The target is ribonuclease P/MRP protein subunit POP5 from Elapidae.

Target sequence: MVRFRNRYFLCEIISEDPRCRQFIEERIVHSAVKNAVARIHGDFGAACCSNAFSVKYLNAYTRVVLFCCRKDFYRLLWSSLPFITQLENRSQHCSCSFNTLHVGGKLSLTRVCILIGHRERVTRKRTKQISLWESDIIEQEEKNSKGHK

Starting minibinder sequence: DHDDDSEEDIVLLVQIIVYIFIKFRDNPEALREAMEIAQDADKNGMSAKKAIKLFRRVIEKYN

Predicted starting complex, target first:
């Protein structure tokens, strides 16, 4: 049996629309990518996308997204990301773009740290909301460390 | 050096890094130590499980 190697995409969602955070969900982001692949590469690409990539990490406040996809699909995914111009929920749209910061078979932890540190500094100017994010993230980390190892 | 890096461990690793940089945003020593761990992990091909352990030690140290 052939084992497929994975490729990781570390991306930032860029938008001047303040409502964009409300659109940053796994379902919406996955649909945006799938629709872009279908537009660029046709129905065959769309079918491959459904089984070949997933959103592994998503944070609406930092606007960081981590995709994982099969090696034989990653060029289709990579070439489609620049054509994403909006996130769509029902009949509402938010204009955006995806900035791909790293693509590879291994995740660069240095690049993750740099991106998160930069995004935290940018969002820190938004004051009280950071406090709420901190509480939610701390609670999730305590939950994740319990018995998971 | 195990071949048992799972996607779950990689997701947890990203979550732990996010936690550190938000929780300790005003503690430059903690962030510097986390950055050093990240650099060493990239340079030496560190397993996800080992990197998680080291980042958790940073959390314990500066909590």

All structures and outcomes described here were computed, and none was measured in a laboratory.

The first step made the changes I10Q/L12R in the binder's first helix, where I10 had packed on the target's Y8 and L12 on its N144. The pair was predicted to improve binding and was carried forward. Q10 still lay against Y8, but also reached the target's L107 and hydrogen-bonded to its backbone. R12 formed a salt bridge with the target's E141, which lost its bridge to the binder's R56. Either new polar contact could have helped.

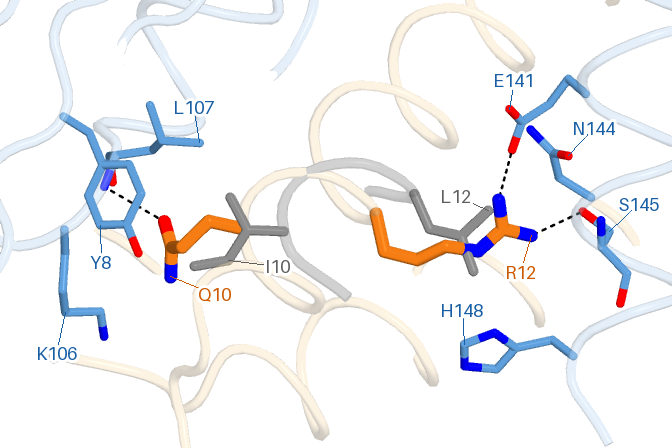
I10Q/L12R near the target's Y8, L107, E141 and N144, with old side chains in gray, new ones in orange and target residues in blue. Here and below, any dashes link polar atoms that lie close in one sampled model; only those that persist from model to model count as bonds in the text.

V18T altered a first-helix valine that had rested on the target's I116 and I137. This change was expected to enhance affinity, and it joined the best design so far. T18 kept I116, met the target's W133 and hydrogen-bonded to its Y57. Threonine resembles valine in shape but carries a hydroxyl, which probably suited a site with both nonpolar walls and a polar partner.

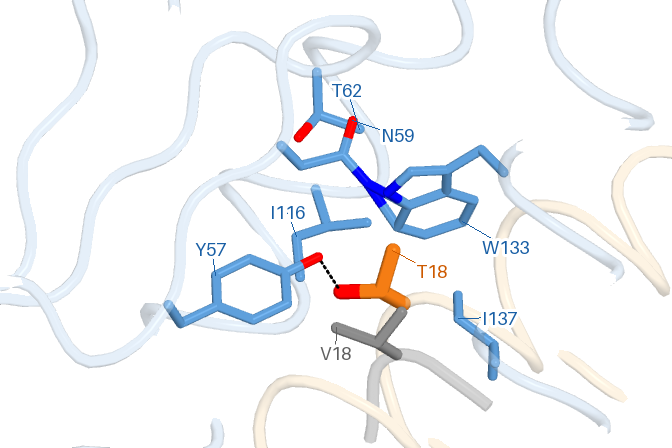
V18T among the target's Y57, I116, W133 and I137.

Next came E7F/F21N, at opposite ends of the same helix. E7 had touched the target's Y8, K56 and C68, with a salt bridge to K56, while F21 had covered the target's C113 and G117. Predicted binding weakened greatly, and the pair was dropped. F7 retained only packing on K56, and N21 touched the target's I116 instead of the former patch. Losing the charge pair, the aromatic cover or both could explain the result.

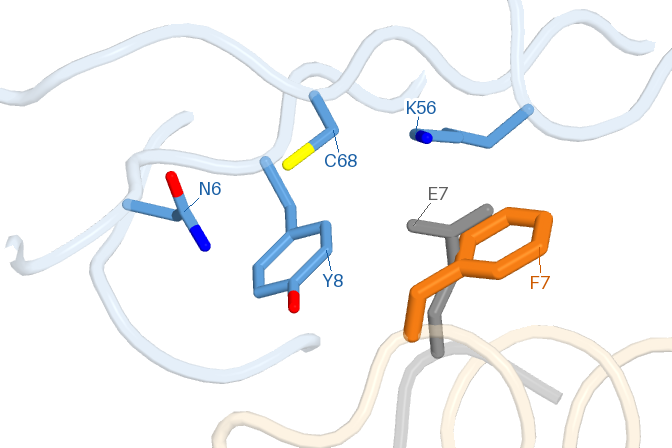
E7F beside the target's N6, Y8, K56 and C68.

A48L enlarged a residue in the binder's third helix that had no steady contact with the target. Expected affinity stayed about the same, so the alanine remained. The leucine did reach the target's K106, but leaning on a flexible lysine apparently added little.

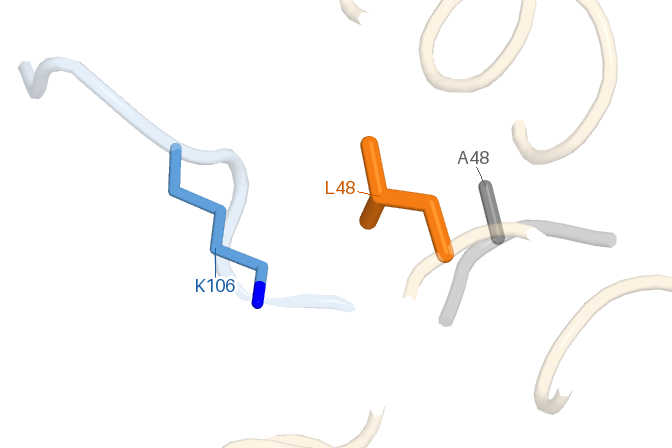
A48L and the target's K106.

The following step combined D3H/E7D/Q15K. The binder's D3, in the opening loop, had made no lasting contact; E7 had packed on the target's Y8, K56 and C68 and paired with the charge of K56; Q15 had lain against the target's Y57. Together the changes were predicted to strengthen binding, and all three were kept. D7 preserved the salt bridge and gained a hydrogen bond to Y8, while K15 stayed on Y57 and H3 remained free. The binder's R25 also gained a salt bridge to the target's E120. The shorter acid may have fitted better between Y8 and K56, though its contribution was not isolated.

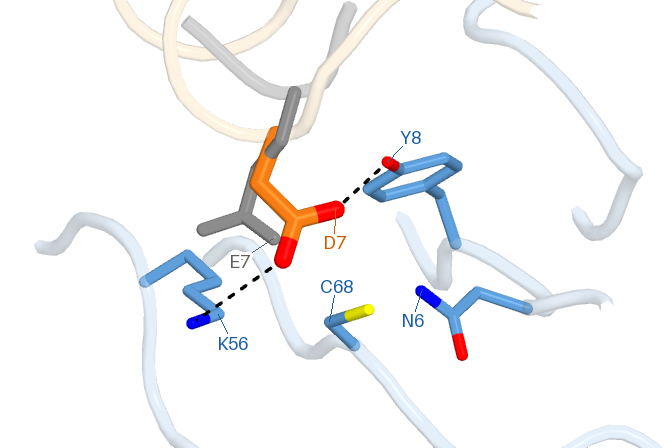
E7D with the target's N6, Y8, K56 and C68.

In I16T/L31K/A48L, only the first-helix I16 had been in steady contact, packing on the target's E141. L31 and A48 belonged to the second and third helices. The set was predicted to leave binding essentially unchanged and was not adopted. T16 merely grazed E141, L48 grazed the target's K106, and K31 found no partner. Salt bridges from the binder's D5 and R25 also disappeared, suggesting that these outlying contacts carried little weight.

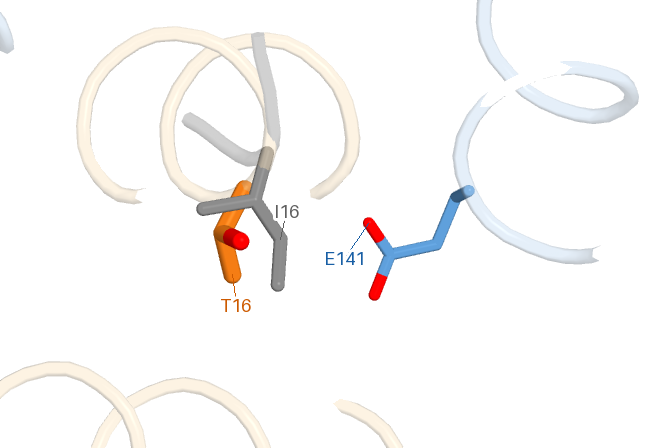
I16T next to the target's E141.

H2R replaced a histidine in the binder's opening loop that had only brushed the target's R3. There was no appreciable change in expected affinity, and H2 stayed. The arginine made no steady contact, as might be expected at a loose chain end.

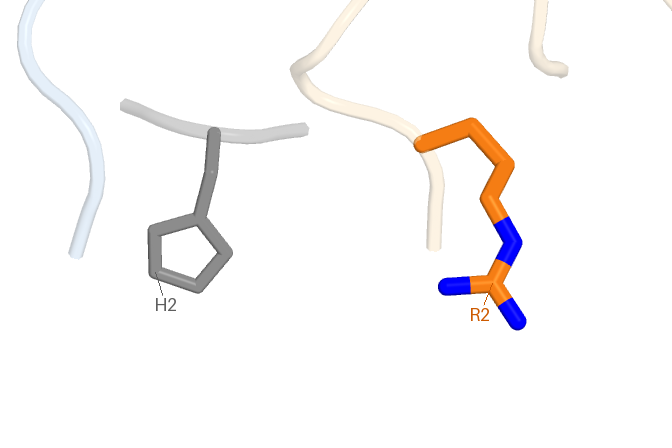
H2R, with the old binder laid onto the new pose and no target residue close enough to be drawn.

Another step introduced D4Y/L13A/K49R. L13, in the first helix, had packed on the target's L109, whereas the loop residue D4 and the third-helix K49 had no regular partners. Predicted binding held about level, and the changes were set aside. Y4 settled on the target's R3 and F4, A13 scarcely reached L109, and R49 stayed out of contact. Hydrogen bonds appeared from the binder's Q10 to the target's Y8 and from the backbone of A38 to the target's T110. Gains and losses may have cancelled, or each may have been minor.

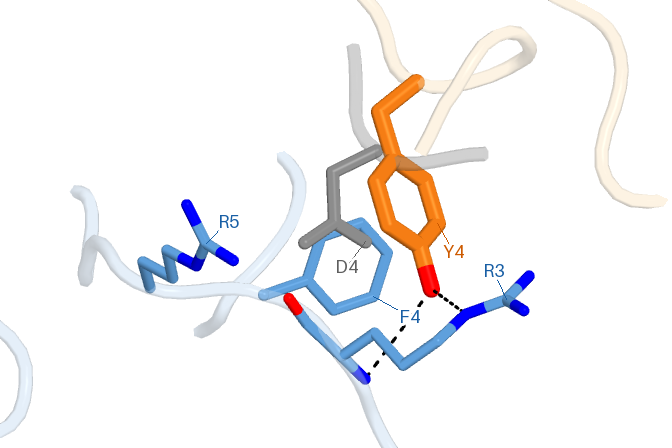
D4Y beside the target's R3, F4 and R5.

D5S/V11A/K15E altered the binder's loop residue D5, which had formed a salt bridge with the target's K106, together with V11, which had packed on the target's K56 and Y57, and K15, also on Y57. The combination was expected to reduce affinity and was discarded. S5 lost the bridge and A11 kept only K56, although E15 still touched Y57. The backbone hydrogen bond from the binder's M46 to K106 went as well. Thinner packing and a looser hold on K106 were plausible causes, but no single change could be blamed.

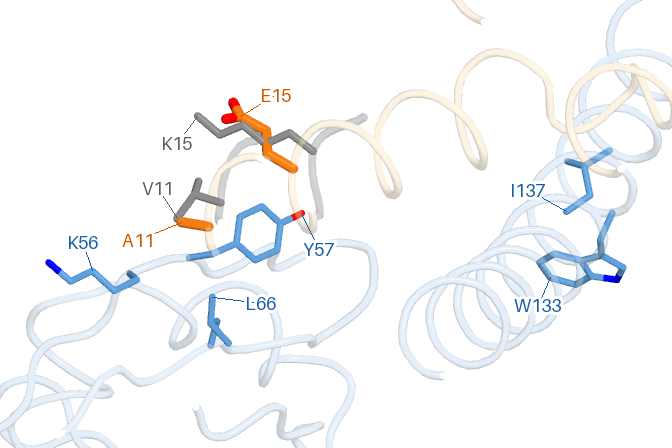
V11A/K15E near the target's K56, Y57, L66, W133 and I137.

Y19F/A41Y/F55I placed a change in each binder helix. Y19 had rested on the target's I138, A41 had lightly touched its L109, and F55 had packed on that same leucine. This step was predicted to impair binding severely and was not kept. The binder shifted on the target: F19 lay on the target's E134, and neither Y41 nor I55 made steady contact. The binder's A38 also left L109, and its D42 lost a hydrogen bond to the target's S108. A bulkier residue at 41, a smaller one at 55 or both may have disturbed the fit around L109.

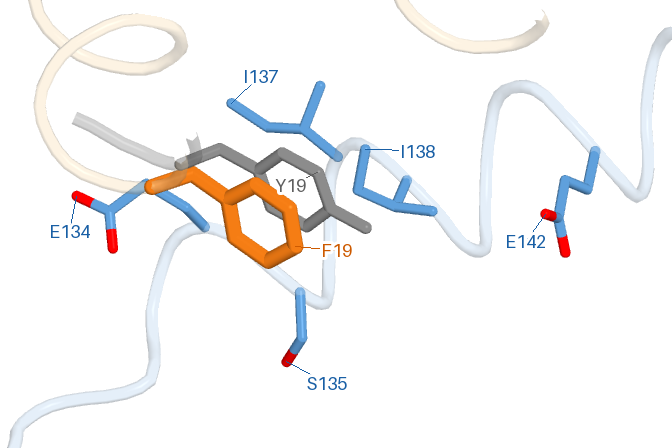
Y19F with the target's E134, S135, I137, I138 and E142.

K53R exchanged basic residues at a third-helix position with no stable target contact. Its predicted effect on binding was negligible, and the lysine was retained. The arginine likewise found no partner, so the interface probably had little to register.

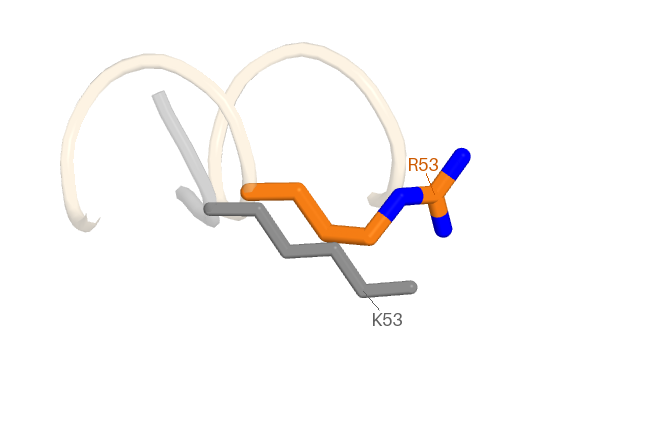
K53R, with no target residue near enough to be drawn.

A38D changed a second-helix alanine that had sat against the target's L109. Expected affinity fell sharply, and the change was abandoned. The variant could not be placed on the target with confidence, so its contacts were unknown. A likely explanation was that a larger, charged side chain could neither fit nor stay hydrated against the leucine.

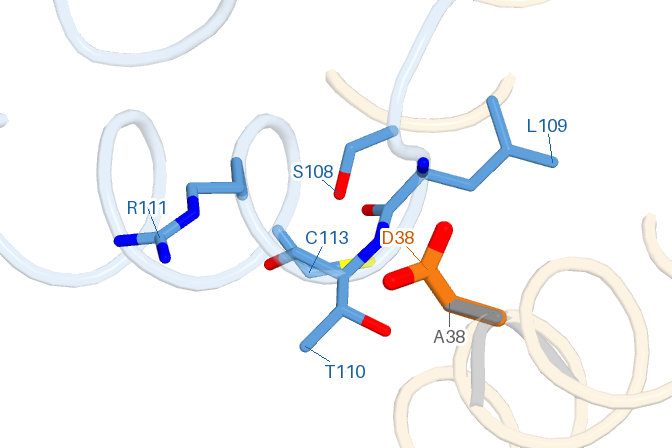
A38D laid onto the earlier design's pose, near the target's S108, L109, T110 and C113.

D42E lengthened an acid in the same helix. D42 had packed on the target's S108 and L109 and hydrogen-bonded both to S108 and T110 and to the backbone of L109 and T110. The change was predicted to weaken binding, so the aspartate stayed. E42 still bonded to S108 and T110 but lost the backbone hydrogen bonds and the packing on L109. Backbone NH groups at the start of a helix lack partners within it, and aspartate probably had just the reach to cap them here.

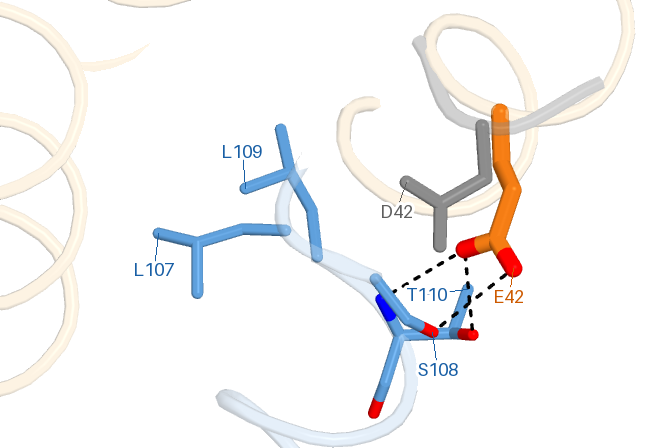
D42E facing the target's L107, S108, L109 and T110.

Q10I restored the starting residue at a position where glutamine had packed on the target's Y8 and L107 and bonded to the L107 backbone. The reversal was predicted to impair binding, and Q10 was retained. Isoleucine touched both residues but could not make the hydrogen bond, and the salt bridge from the binder's D5 to the target's K106 also vanished. This comparison isolated a benefit of Q10, most likely its amide's bond to the backbone.

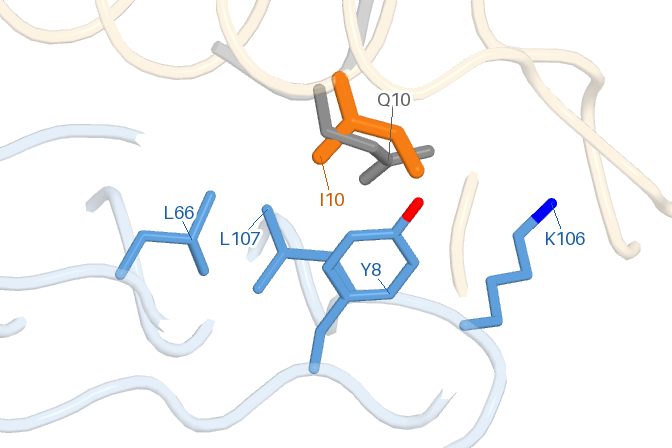
Q10I among the target's Y8, L66, K106 and L107.

I17V/A38W altered two binder residues that had shared the target's L109, with I17 also contacting its V112 and C113. The pair was expected to reduce affinity drastically and was dropped. No reliable binding arrangement emerged. As with A38D, position 38 may have lacked room for the new side chain, although shortening I17 could also have contributed.

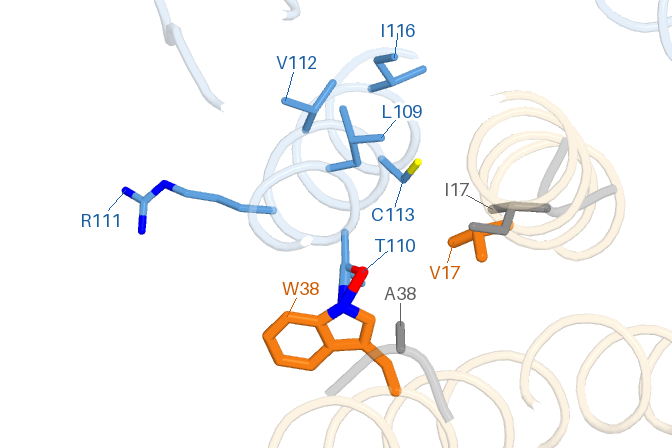
I17V/A38W near the target's L109, T110, V112, C113 and I116.

In K15H/R25E, K15 had lain on the target's Y57, and R25, in the loop after the first helix, had packed on the target's E120 and formed a salt bridge with it. Binding was predicted to weaken, and neither change was adopted. H15 kept Y57 and added the target's W133, E134 and I137, but E25 put a negative charge beside E120, and the binder's T18 lost touch with the target's I116. Repulsion may have outweighed the broader histidine contact, though the changes were not tested separately.

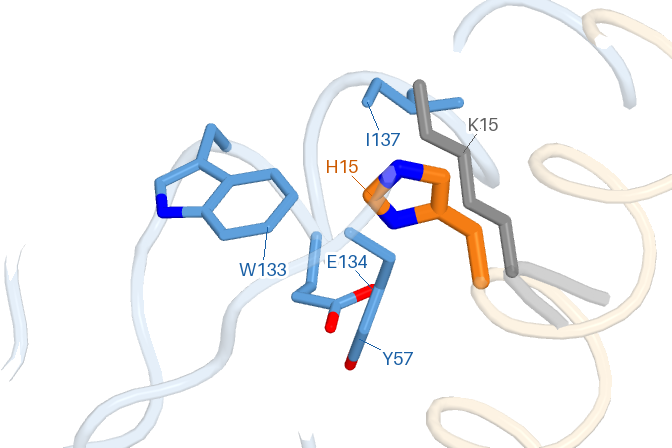
K15H with the target's Y57, W133, E134 and I137.

D42E/F55V altered both the aspartate bonded to the target's S108–T110 segment and the phenylalanine on its L109. A large loss of affinity was expected, and the best design so far stood. E42 kept its bonds to S108 and T110, including the T110 backbone, but not to the L109 backbone, while V55 had no steady contact. Since D42E alone had cost less, the further decline pointed to F55V. The large ring probably helped to enclose L109, and perhaps supported the binder's own core.

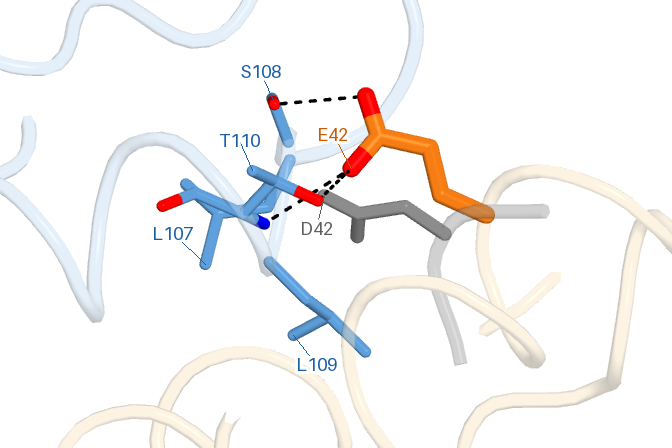
D42E beside the target's L107, S108, L109 and T110.

L13A, now on its own, shortened the first-helix leucine that had packed on the target's L109. Predicted binding was about the same, and the leucine remained. A13 hardly touched L109, while the binder's Q10 gained a hydrogen bond to the target's Y8 and the backbones of A38 and Q39 bonded to its T110. Either these bonds compensated or L13 had contributed little.

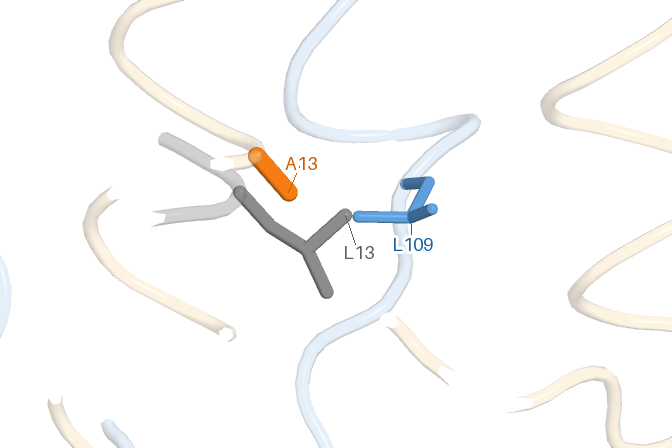
L13A and the target's L109.

The best design overall carried D3H/E7D/I10Q/L12R/Q15K/V18T. It was predicted to bind far more strongly than the starting design, with a confidently modelled interface.

Final sequence: DHHDDSDEDQVRLVKIITYIFIKFRDNPEALREAMEIAQDADKNGMSAKKAIKLFRRVIEKYN

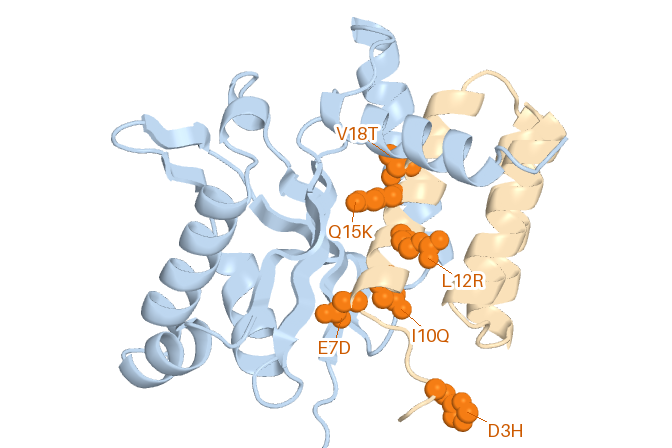
The whole final complex, with the target in pale blue, the binder in pale orange and the side chains that differ from the start as orange spheres.

For this target, the predictions favor a close nonpolar fit around L109 and C113, supplied by the binder's I17, F21, A38 and F55. The evidence is clearest for a small residue at 38 and a large one at 55, while position 13 tolerates alanine. Beside this patch they favor polar side chains that reach the target's backbone: aspartate at 42 for L109 and T110, and glutamine at 10 for L107. Threonine is preferred to valine at 18, although its hydrogen bond to the target's Y57 was absent from the final model, as was the salt bridge made by the binder's R12.

With less certainty, because the changes came in groups, the predictions favor an acid at binder position 7 for the target's K56 and Y8, valine at 11 against K56 and Y57, and arginine at 25 for E120. They argue against charge or bulk at 38, a longer acid at 42, a smaller side chain at 55 and probably an acid facing E120. Changes at the binder's peripheral positions 2, 48 and 53 made little predicted difference, even when one added a contact.